# Designing a nanobody against elongation factor 1-beta

An aspartate sits in a loop of this target, near strands that mix greasy and acidic side chains. What should a binder place against such a surface? The target is elongation factor 1-beta from a Thermoplasmatota archaeon, possibly a single domain of it, and the binder is a nanobody.

Target sequence: MSEVMMVYKVMPDGTESDLDHIKREIKKTVEKHGTFKGSSEEKVAFGLKAIVAKLVVPDEGGIVDKIEEELKGIEEVQSVSAEDVTLID

Starting nanobody: QVQLVESGGGLVQPRGSLRLSCAASGFVSSILMMSWYRQAPGKEREMVSTILMKDDSTNYSDSVKGRFTISRDNAKNTVYLHMNSLKPEDTAVYYCNALTSSGSPWGQGTQVTVSS

Predicted starting complex, target first:
């Protein structure tokens, strides 16, 4: 069973979004399906930061699709973009 | 923004071979990974094979290892599934999926039927 390491960029709704809360919700979401490897903040524009999250999930059963949709559903998240994928096996 | 169209399915005898194609169009430069999945009637959709765009690394489910090969043709934005030594258990609708920066679209599927 192979796994994939994924890097997602999560854009909050605005400059006043609670990034720490969003990070916690990302971790909870990821841990339902795989392993949360961490997150960091990346400056995008004046006052706006994105969250860059790394995770590992099984490459099976549409889990990648499911993770993406659940991340998009987090409160105060505007968008979710896949930035990188690596096979781990 | 990315559209996927599968083709090449059909009826084949056991131990036969078939090549499926998945043609990608639209914003194809955003594609990070392409995969083949299959779903037999009454069963869950399962991963068959995966290929990464950045380095052509591949993965296969245990049920198809040694029999199926995934490949791609960058000039045509097309991914292939070369299926050999087909068994009745391989009968399913085969779907192409792409992980892109903005979403994970699916094709409409192509039916593969291996006579029993």
């Amino acid at each position: 069973m192979s796994e994939v390491m994924m890097v997602y960029k999560v854009m909050p709704d605005g400059t006043e979004s609670d990034l720490d809360h969003i990070k916690r919700e990302i971790k909870k979401t990821v841990e339902k399906h795989g392993t949360f490897k961490g997150s960091s903040e990346e400056k995008v524009a004046f006052g706006l930061k994105a969250i860059v999250a790394k995770l590992v999930v099984p490459d099976e059963g549409g889990i990648v699709d499911k993770i993406e949709e659940e991340l998009k559903g987090i409160e105060e998240v505007q968008s979710v973009s896949a930035e990188d994928v690596t096979l781990i096996d | 923004q990315v559209q996927l169209v599968e083709s090449g399915g059909g009826l084949v005898q056991p131990r036969g071979s078939l090549r499926l194609s998945c043609a990608a169009s639209g914003f194809v430069s955003s594609i990070l990974m392409m995969s083949w999945y299959r779903q037999a009637p009454g069963k869950e959709r399962e991963m068959v094979s995966t290929i990464l765009m950045k380095d052509d690394s591949t993965n296969y489910s245990d049920s198809v290892k040694g029999r199926f090969t995934i490949s791609r043709d960058n000039a045509k934005n097309t991914v292939y599934l070369h299926m050999n030594s087909l068994k009745p258990e391989d009968t399913a609708v085969y779907y192409c999926n792409a992980l892109t920066s903005s979403g994970s679209p699916w094709g409409q599927g192509t039916q593969v039927t291996v006579s029993s």

Every structure and binding effect here comes from computation, not experiment. Numbering runs sequentially along each chain, without an antibody scheme. The aspartate is target D59, not to be confused with nanobody N59.

At the start, the nanobody's CDR2 loop reaches D59 and the target strand from D84 to L87, while CDR1 and CDR3 meet around target A82. All mutations are in the nanobody, and each variant is built on and compared with the incumbent, the best design so far.

## 1. T50R

T50, in CDR2, hydrogen-bonds to target D59. What happens with a long, positive arginine there?

Prediction: The variant is a better predicted binder and becomes the incumbent. R50 forms a salt bridge with D59 and packs against it and target V64. Charge pairing probably outweighs some packing lost elsewhere.

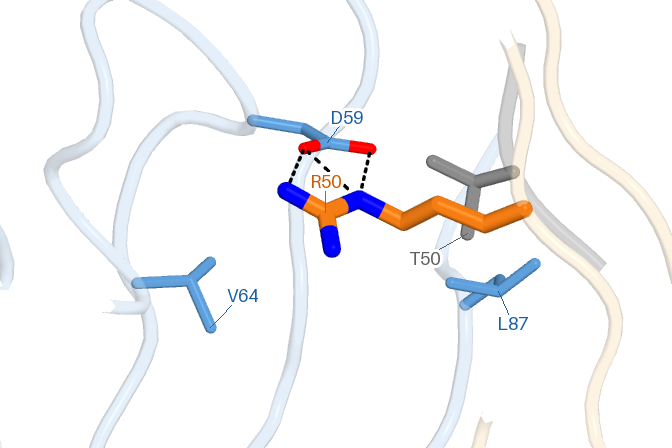
T50R near D59, V64 and L87, with the old side chain gray, the new one orange and target residues blue. Each close-up shows one of several predicted models, with close polar atoms joined by dashes; a bond that most other predictions lack is treated as absent in the text.

## 2. R50S/L52F/G103E

R50 pairs with target D59, L52 in CDR2 lies against target V85, T86 and L87, and G103 in CDR3 grazes target E68. How do serine, phenylalanine and glutamate fare in their places?

Prediction: The variant is predicted to bind far more weakly, and has no reliable pose. Serine cannot keep the salt bridge, and glutamate may repel E68, but the effects cannot be separated.

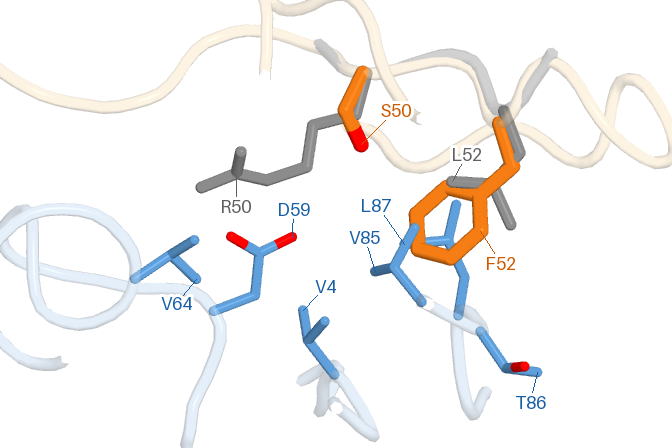
L52F and R50S laid onto the incumbent's pose, near target D59, V85, T86 and L87.

## 3. L32F/M33F/L52S

In CDR1, L32 rests on target A82 and M33 on target V85, which L52 also covers. Does this patch suit two aromatic rings and a small serine?

Prediction: This is a much poorer predicted binder, with an uncertain placement. The rings may crowd the strands while serine gives up hydrophobic contact.

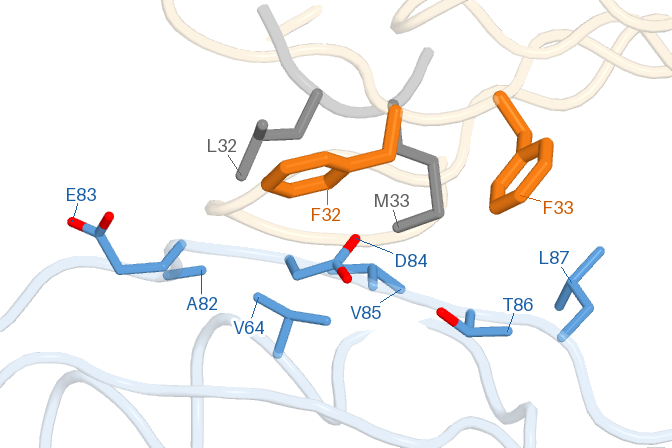
L32F and M33F beside target A82, E83, D84 and V85.

## 4. L32G/M33Y/R50Q

L32, M33 and R50 touch target A82, V85 and D59, respectively. What if the first loses its side chain, the second turns aromatic and the third becomes neutral?

Prediction: Much weaker binding is predicted, and no dependable pose emerges. Lost packing, added bulk and the missing charge could each contribute.

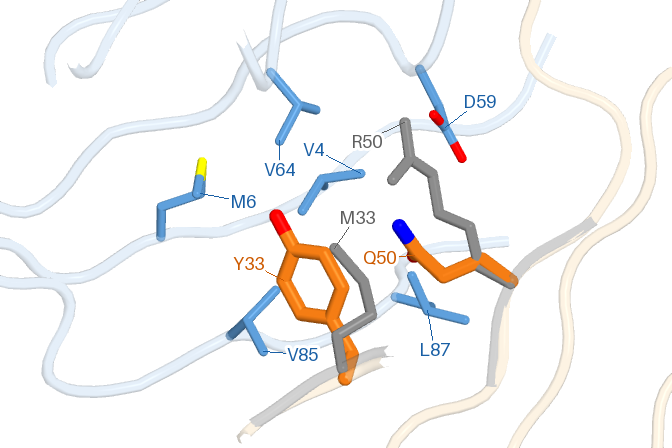
M33Y and R50Q laid onto the incumbent's pose, near target V4, D59 and V85.

## 5. D56S/S102N/G103S

D56 in CDR2 and S102 in CDR3 have no steady partner, and G103 only brushes target E68. Do small polar replacements matter here?

Prediction: Predicted binding is about the same, so the incumbent stays. The backbone of N102 hydrogen-bonds to target K72, while nanobody N59 trades its bond to target S2 for packing on L87. S56 and S103 remain peripheral, which may explain the tolerance.

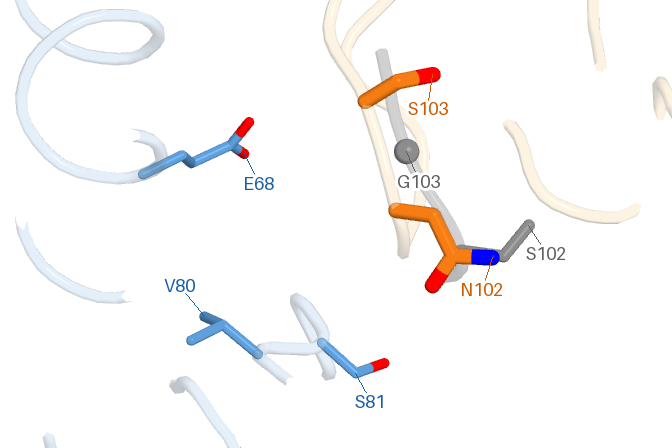
S102N and G103S near target E68, V80 and S81.

## 6. S57Y

S57, in CDR2, makes glancing contact with target L87. What does a large tyrosine do there?

Prediction: The variant is predicted to bind about as tightly and is not kept. Y57 packs on L87 and hydrogen-bonds to target D89, but L52 loses its packing on target T86. The gain and loss may cancel.

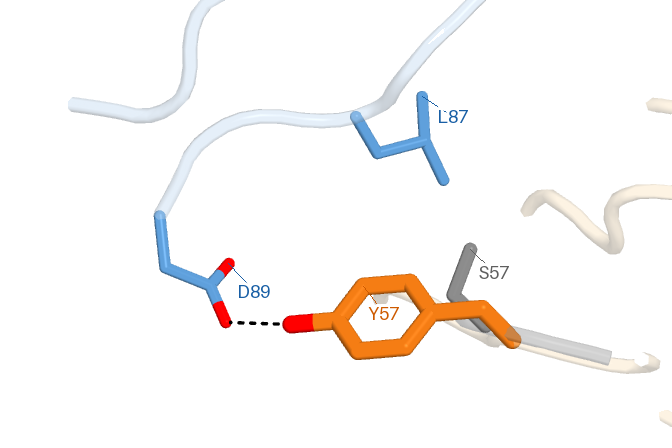
S57Y beside target L87 and D89.

## 7. L99F

L99, in CDR3, sits against target A82 and V85. How does a ring compare in this hydrophobic spot?

Prediction: It is an equally good predicted binder, and leucine stays. F99 keeps those contacts and also reaches target M6 and V64. There seems to be room for a ring, but touching more residues brings no clear benefit.

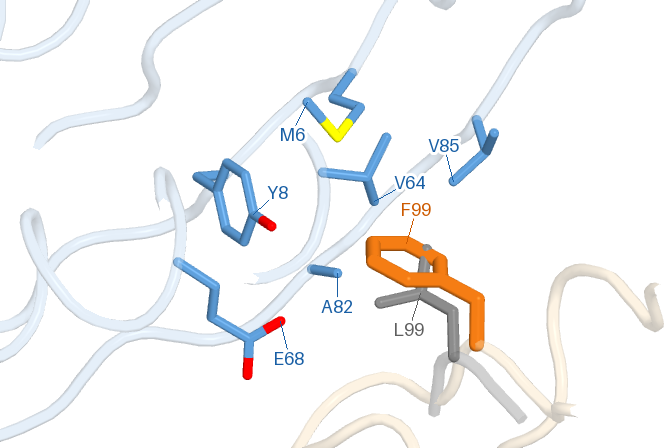
L99F among target M6, V64, A82 and V85.

## 8. R50E

R50 packs on target D59 and V64 and forms a salt bridge with D59. What follows from reversing its charge?

Prediction: The variant is predicted to bind more weakly. E50 puts a negative charge close to D59, so repulsion likely replaces attraction. With only one mutation, this points directly to the importance of position 50.

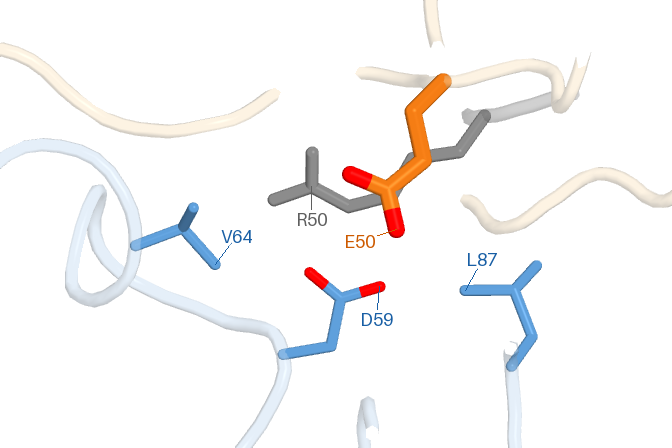
R50E near target D59, V64 and L87.

## 9. S101R

In the incumbent, S101 of CDR3 only skims target S81 and A82. How does arginine behave along this strand?

Prediction: Tighter binding is predicted, and the variant takes over as incumbent. R101 forms a salt bridge with target E83, and its backbone hydrogen-bonds to S81 and the backbone of A82. Serine makes those backbone bonds in the starting design, so the charge pair is the likelier special contribution of arginine.

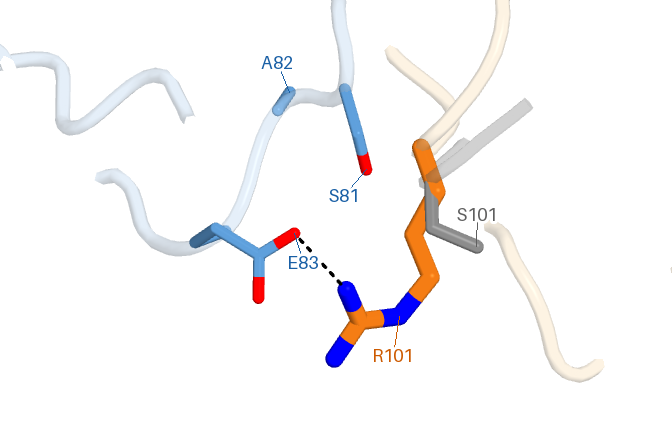
S101R alongside target S81, A82 and E83.

## 10. R50T

R50 still pairs with target D59. With R101 now present, what does returning to the original threonine do?

Prediction: The result is a far poorer predicted binder. T50 hydrogen-bonds to D59, but the salt bridge and packing are gone. A short, neutral partner apparently cannot substitute for arginine, even with a new charge pair elsewhere.

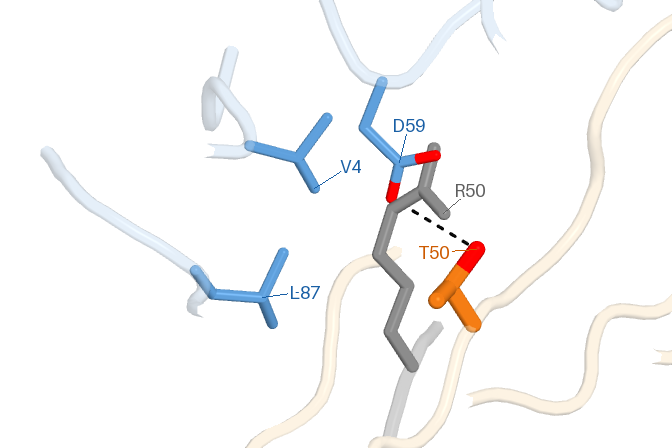
R50T near target V4, D59 and L87.

## 11. N59Y

Nanobody N59, in CDR2, hydrogen-bonds to target S2 and packs on target L87. Is tyrosine a match for this site?

Prediction: The variant is predicted to bind much more weakly. Y59 leans on S2 but retains neither the hydrogen bond nor the L87 contact. The compact amide probably fits where a ring does not.

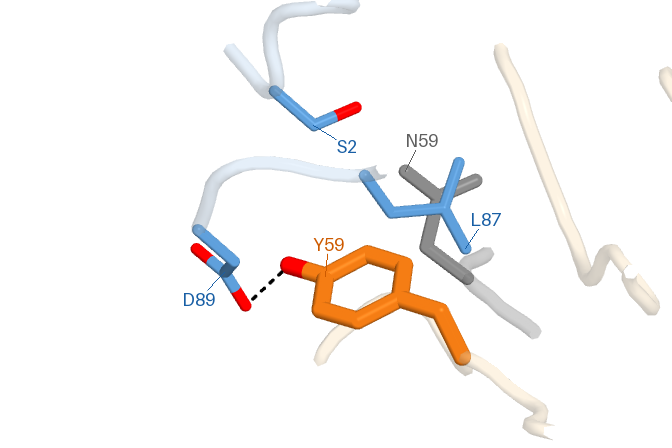
N59Y near target S2, L87 and D89.

## 12. S57I

S57 lies just within reach of target L87. What does a branched, greasy isoleucine make of that neighbor?

Prediction: This is a poorer predicted binder. I57 still hardly meets L87, and nanobody K54 loses its hydrogen bond to the backbone of target V85. Since tyrosine is tolerated, size alone is an unlikely cause; branching near the backbone may disturb CDR2.

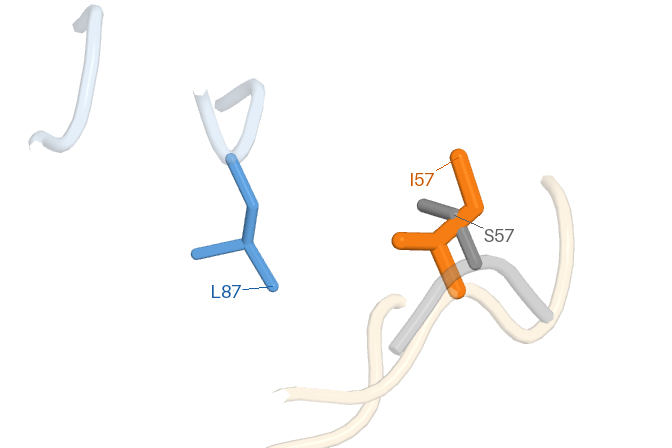
S57I beside target L87.

## 13. S102L

S102, in CDR3, has only a faint contact with target K72. Does leucine make a difference at this edge?

Prediction: The variant is predicted to bind more tightly and is the new incumbent. L102 has no steady target contact, so direct interactions do not explain the result. Nanobody L32 gains packing on target E83, and R50 on target V64, perhaps through a shift in the pose.

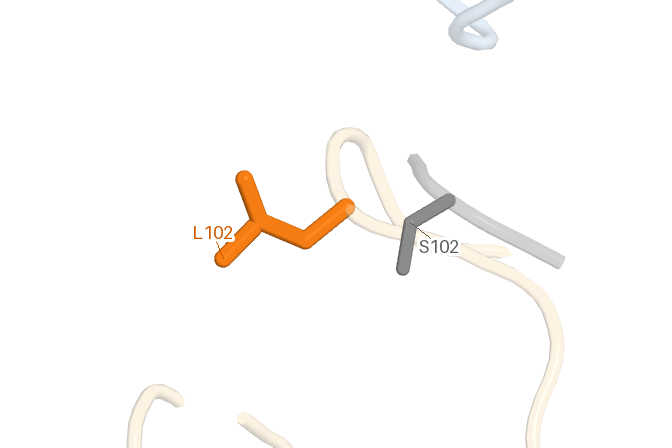
S102L, with no target residue close enough to be drawn.

## 14. L52I/T58P/R101F

L52 covers target V85 to L87, T58 in CDR2 brushes L87, and R101 pairs with target E83. What comes of isoleucine, proline and phenylalanine together?

Prediction: Weaker binding is predicted. F101 cannot form the salt bridge, I52 no longer packs on T86, and P58 stays marginal. Nanobody K54 also loses its bond to the V85 backbone, and W106 its packing on target D65. The lost charge pair is a plausible cause, though it is not isolated.

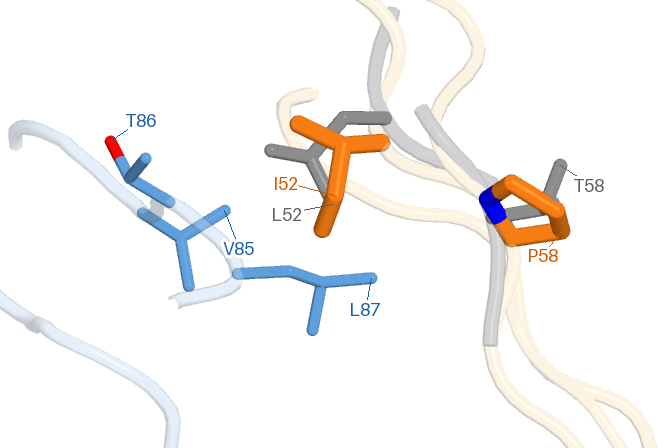
L52I and T58P along target V85, T86 and L87.

## 15. V28T/L52Q/L99I

V28, in CDR1, has no steady contact, L52 lies on target V85 to L87, and L99 packs on target M6, A82 and V85. How do two polar replacements and a leucine isomer combine?

Prediction: The variant is a better predicted binder and replaces the incumbent. Q52 still packs on L87 and now hydrogen-bonds to its backbone, I99 rests on target M6 and V64, and T28 has no regular partner. Nanobody L32 gains target V85 and M33 gains target V4 and L87, while a few other contacts lapse. The new bond and repacking may both help, but no single mutation can take the credit.

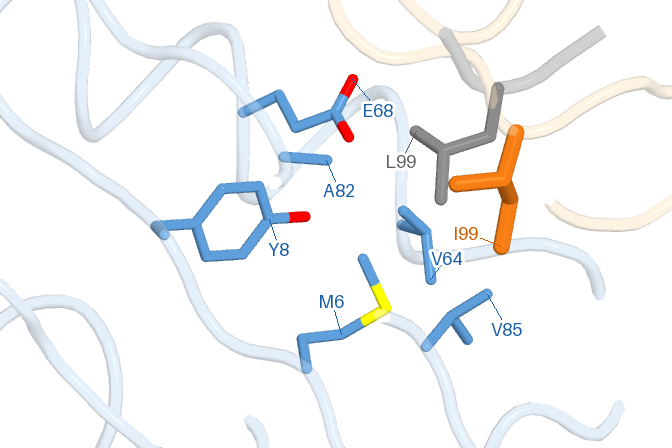
L99I among target M6, V64, A82 and V85.

## 16. R50Y/K54Q/S104G

R50 pairs with target D59, K54 in CDR2 pairs with target D84 and bonds to T86, and S104 in CDR3 hydrogen-bonds to target E68. What happens with tyrosine, glutamine and glycine instead?

Prediction: The variant is predicted to bind far more weakly, and its position on the target is unresolved. Removing positive charges and a hydroxyl that face acidic residues is the likely cause, with each mutation's share unknown.

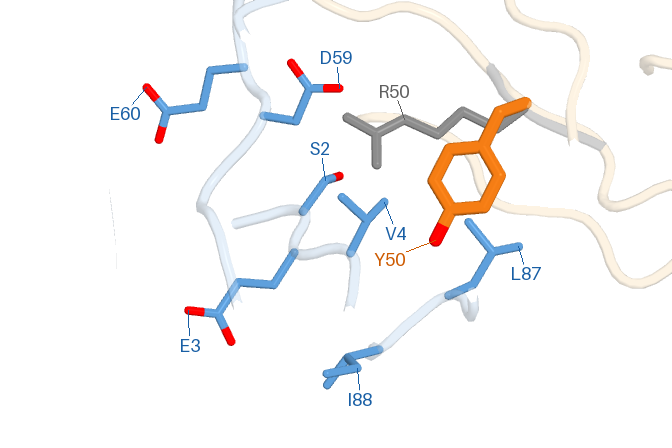
R50Y laid onto the incumbent's pose, near target V4, D59, E60 and L87.

## 17. L32F

L32 packs on target A82, D84 and V85. What does phenylalanine do here on its own?

Prediction: It makes a much poorer predicted binder. F32 keeps those contacts and adds target E83, but the nanobody framework loses ground: Y37 stops packing on target G62, and R45 and M47 lose hydrogen bonds to the backbone of target G61 and E60. The ring may tilt the nanobody away from that loop.

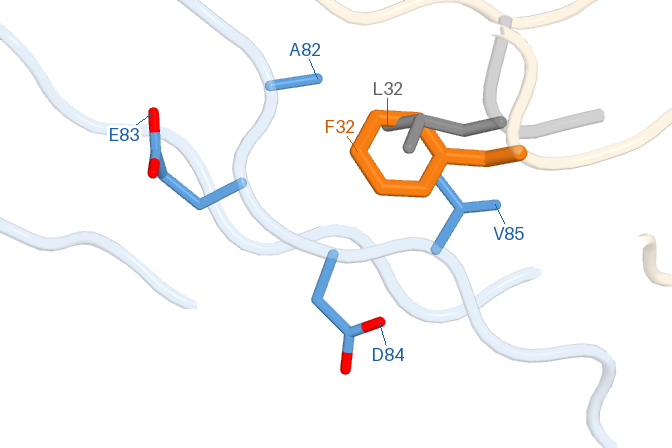
L32F against target A82, E83, D84 and V85.

## 18. N59I

In this incumbent, nanobody N59 packs on target L87. How does a hydrophobic isoleucine serve beside that leucine?

Prediction: Far weaker binding is predicted, with no trustworthy pose from which to read contacts. Together with N59Y, this suggests that the site prefers asparagine's small, polar side chain.

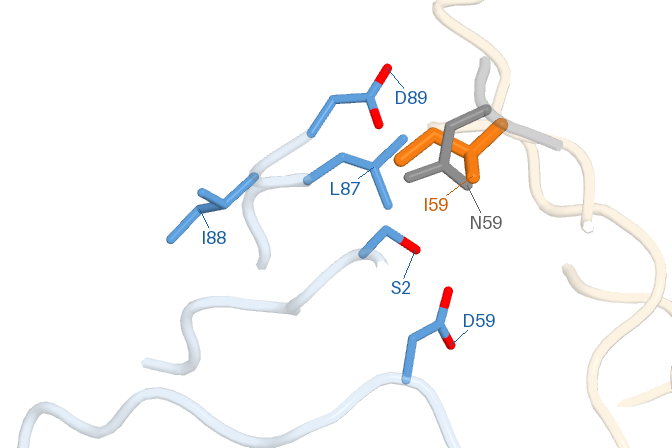
N59I near target S2, D59 and L87.

## What this target favors

The best design is variant 15, which carries V28T/T50R/L52Q/L99I/S101R/S102L. It is a far better predicted binder than the start, and its interface is modelled with confidence.

Final nanobody: QVQLVESGGGLVQPRGSLRLSCAASGFTSSILMMSWYRQAPGKEREMVSRIQMKDDSTNYSDSVKGRFTISRDNAKNTVYLHMNSLKPEDTAVYYCNAITRLGSPWGQGTQVTVSS

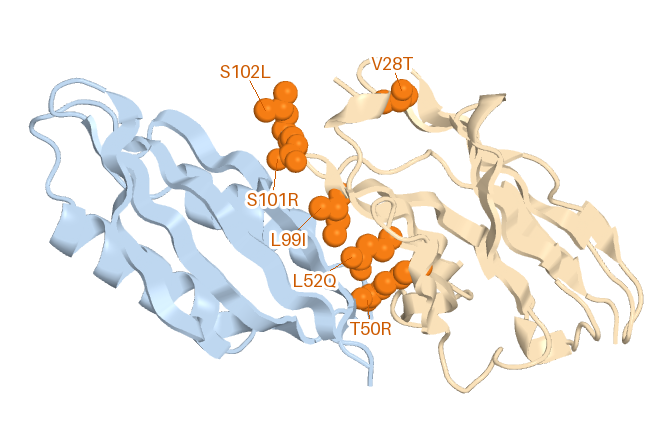
The final complex, with the target pale blue, the nanobody pale orange and the side chains that differ from the start as orange spheres.

The predictions favor positive side chains facing the target's acids, most clearly nanobody R50 at D59 and R101 at E83. K54 also pairs with target D84, and S104 bonds to target E68, though neither is tested alone.

The target's hydrophobic V4, M6, V64, A82, V85 and L87 are covered largely by the nanobody's nonaromatic L32, M33 and I99, with Q52 bonding to the L87 backbone. Framework residues Y37, R45, M47 and W106 hold the target from D59 to D65. Leucine is favored at nanobody position 102, for reasons that remain unclear.

The predictions argue against a short or acidic residue at nanobody position 50, phenylalanine at 32, isoleucine at 57, and tyrosine or isoleucine in place of N59. Rings at 57 and 99 are tolerated but bring no predicted gain.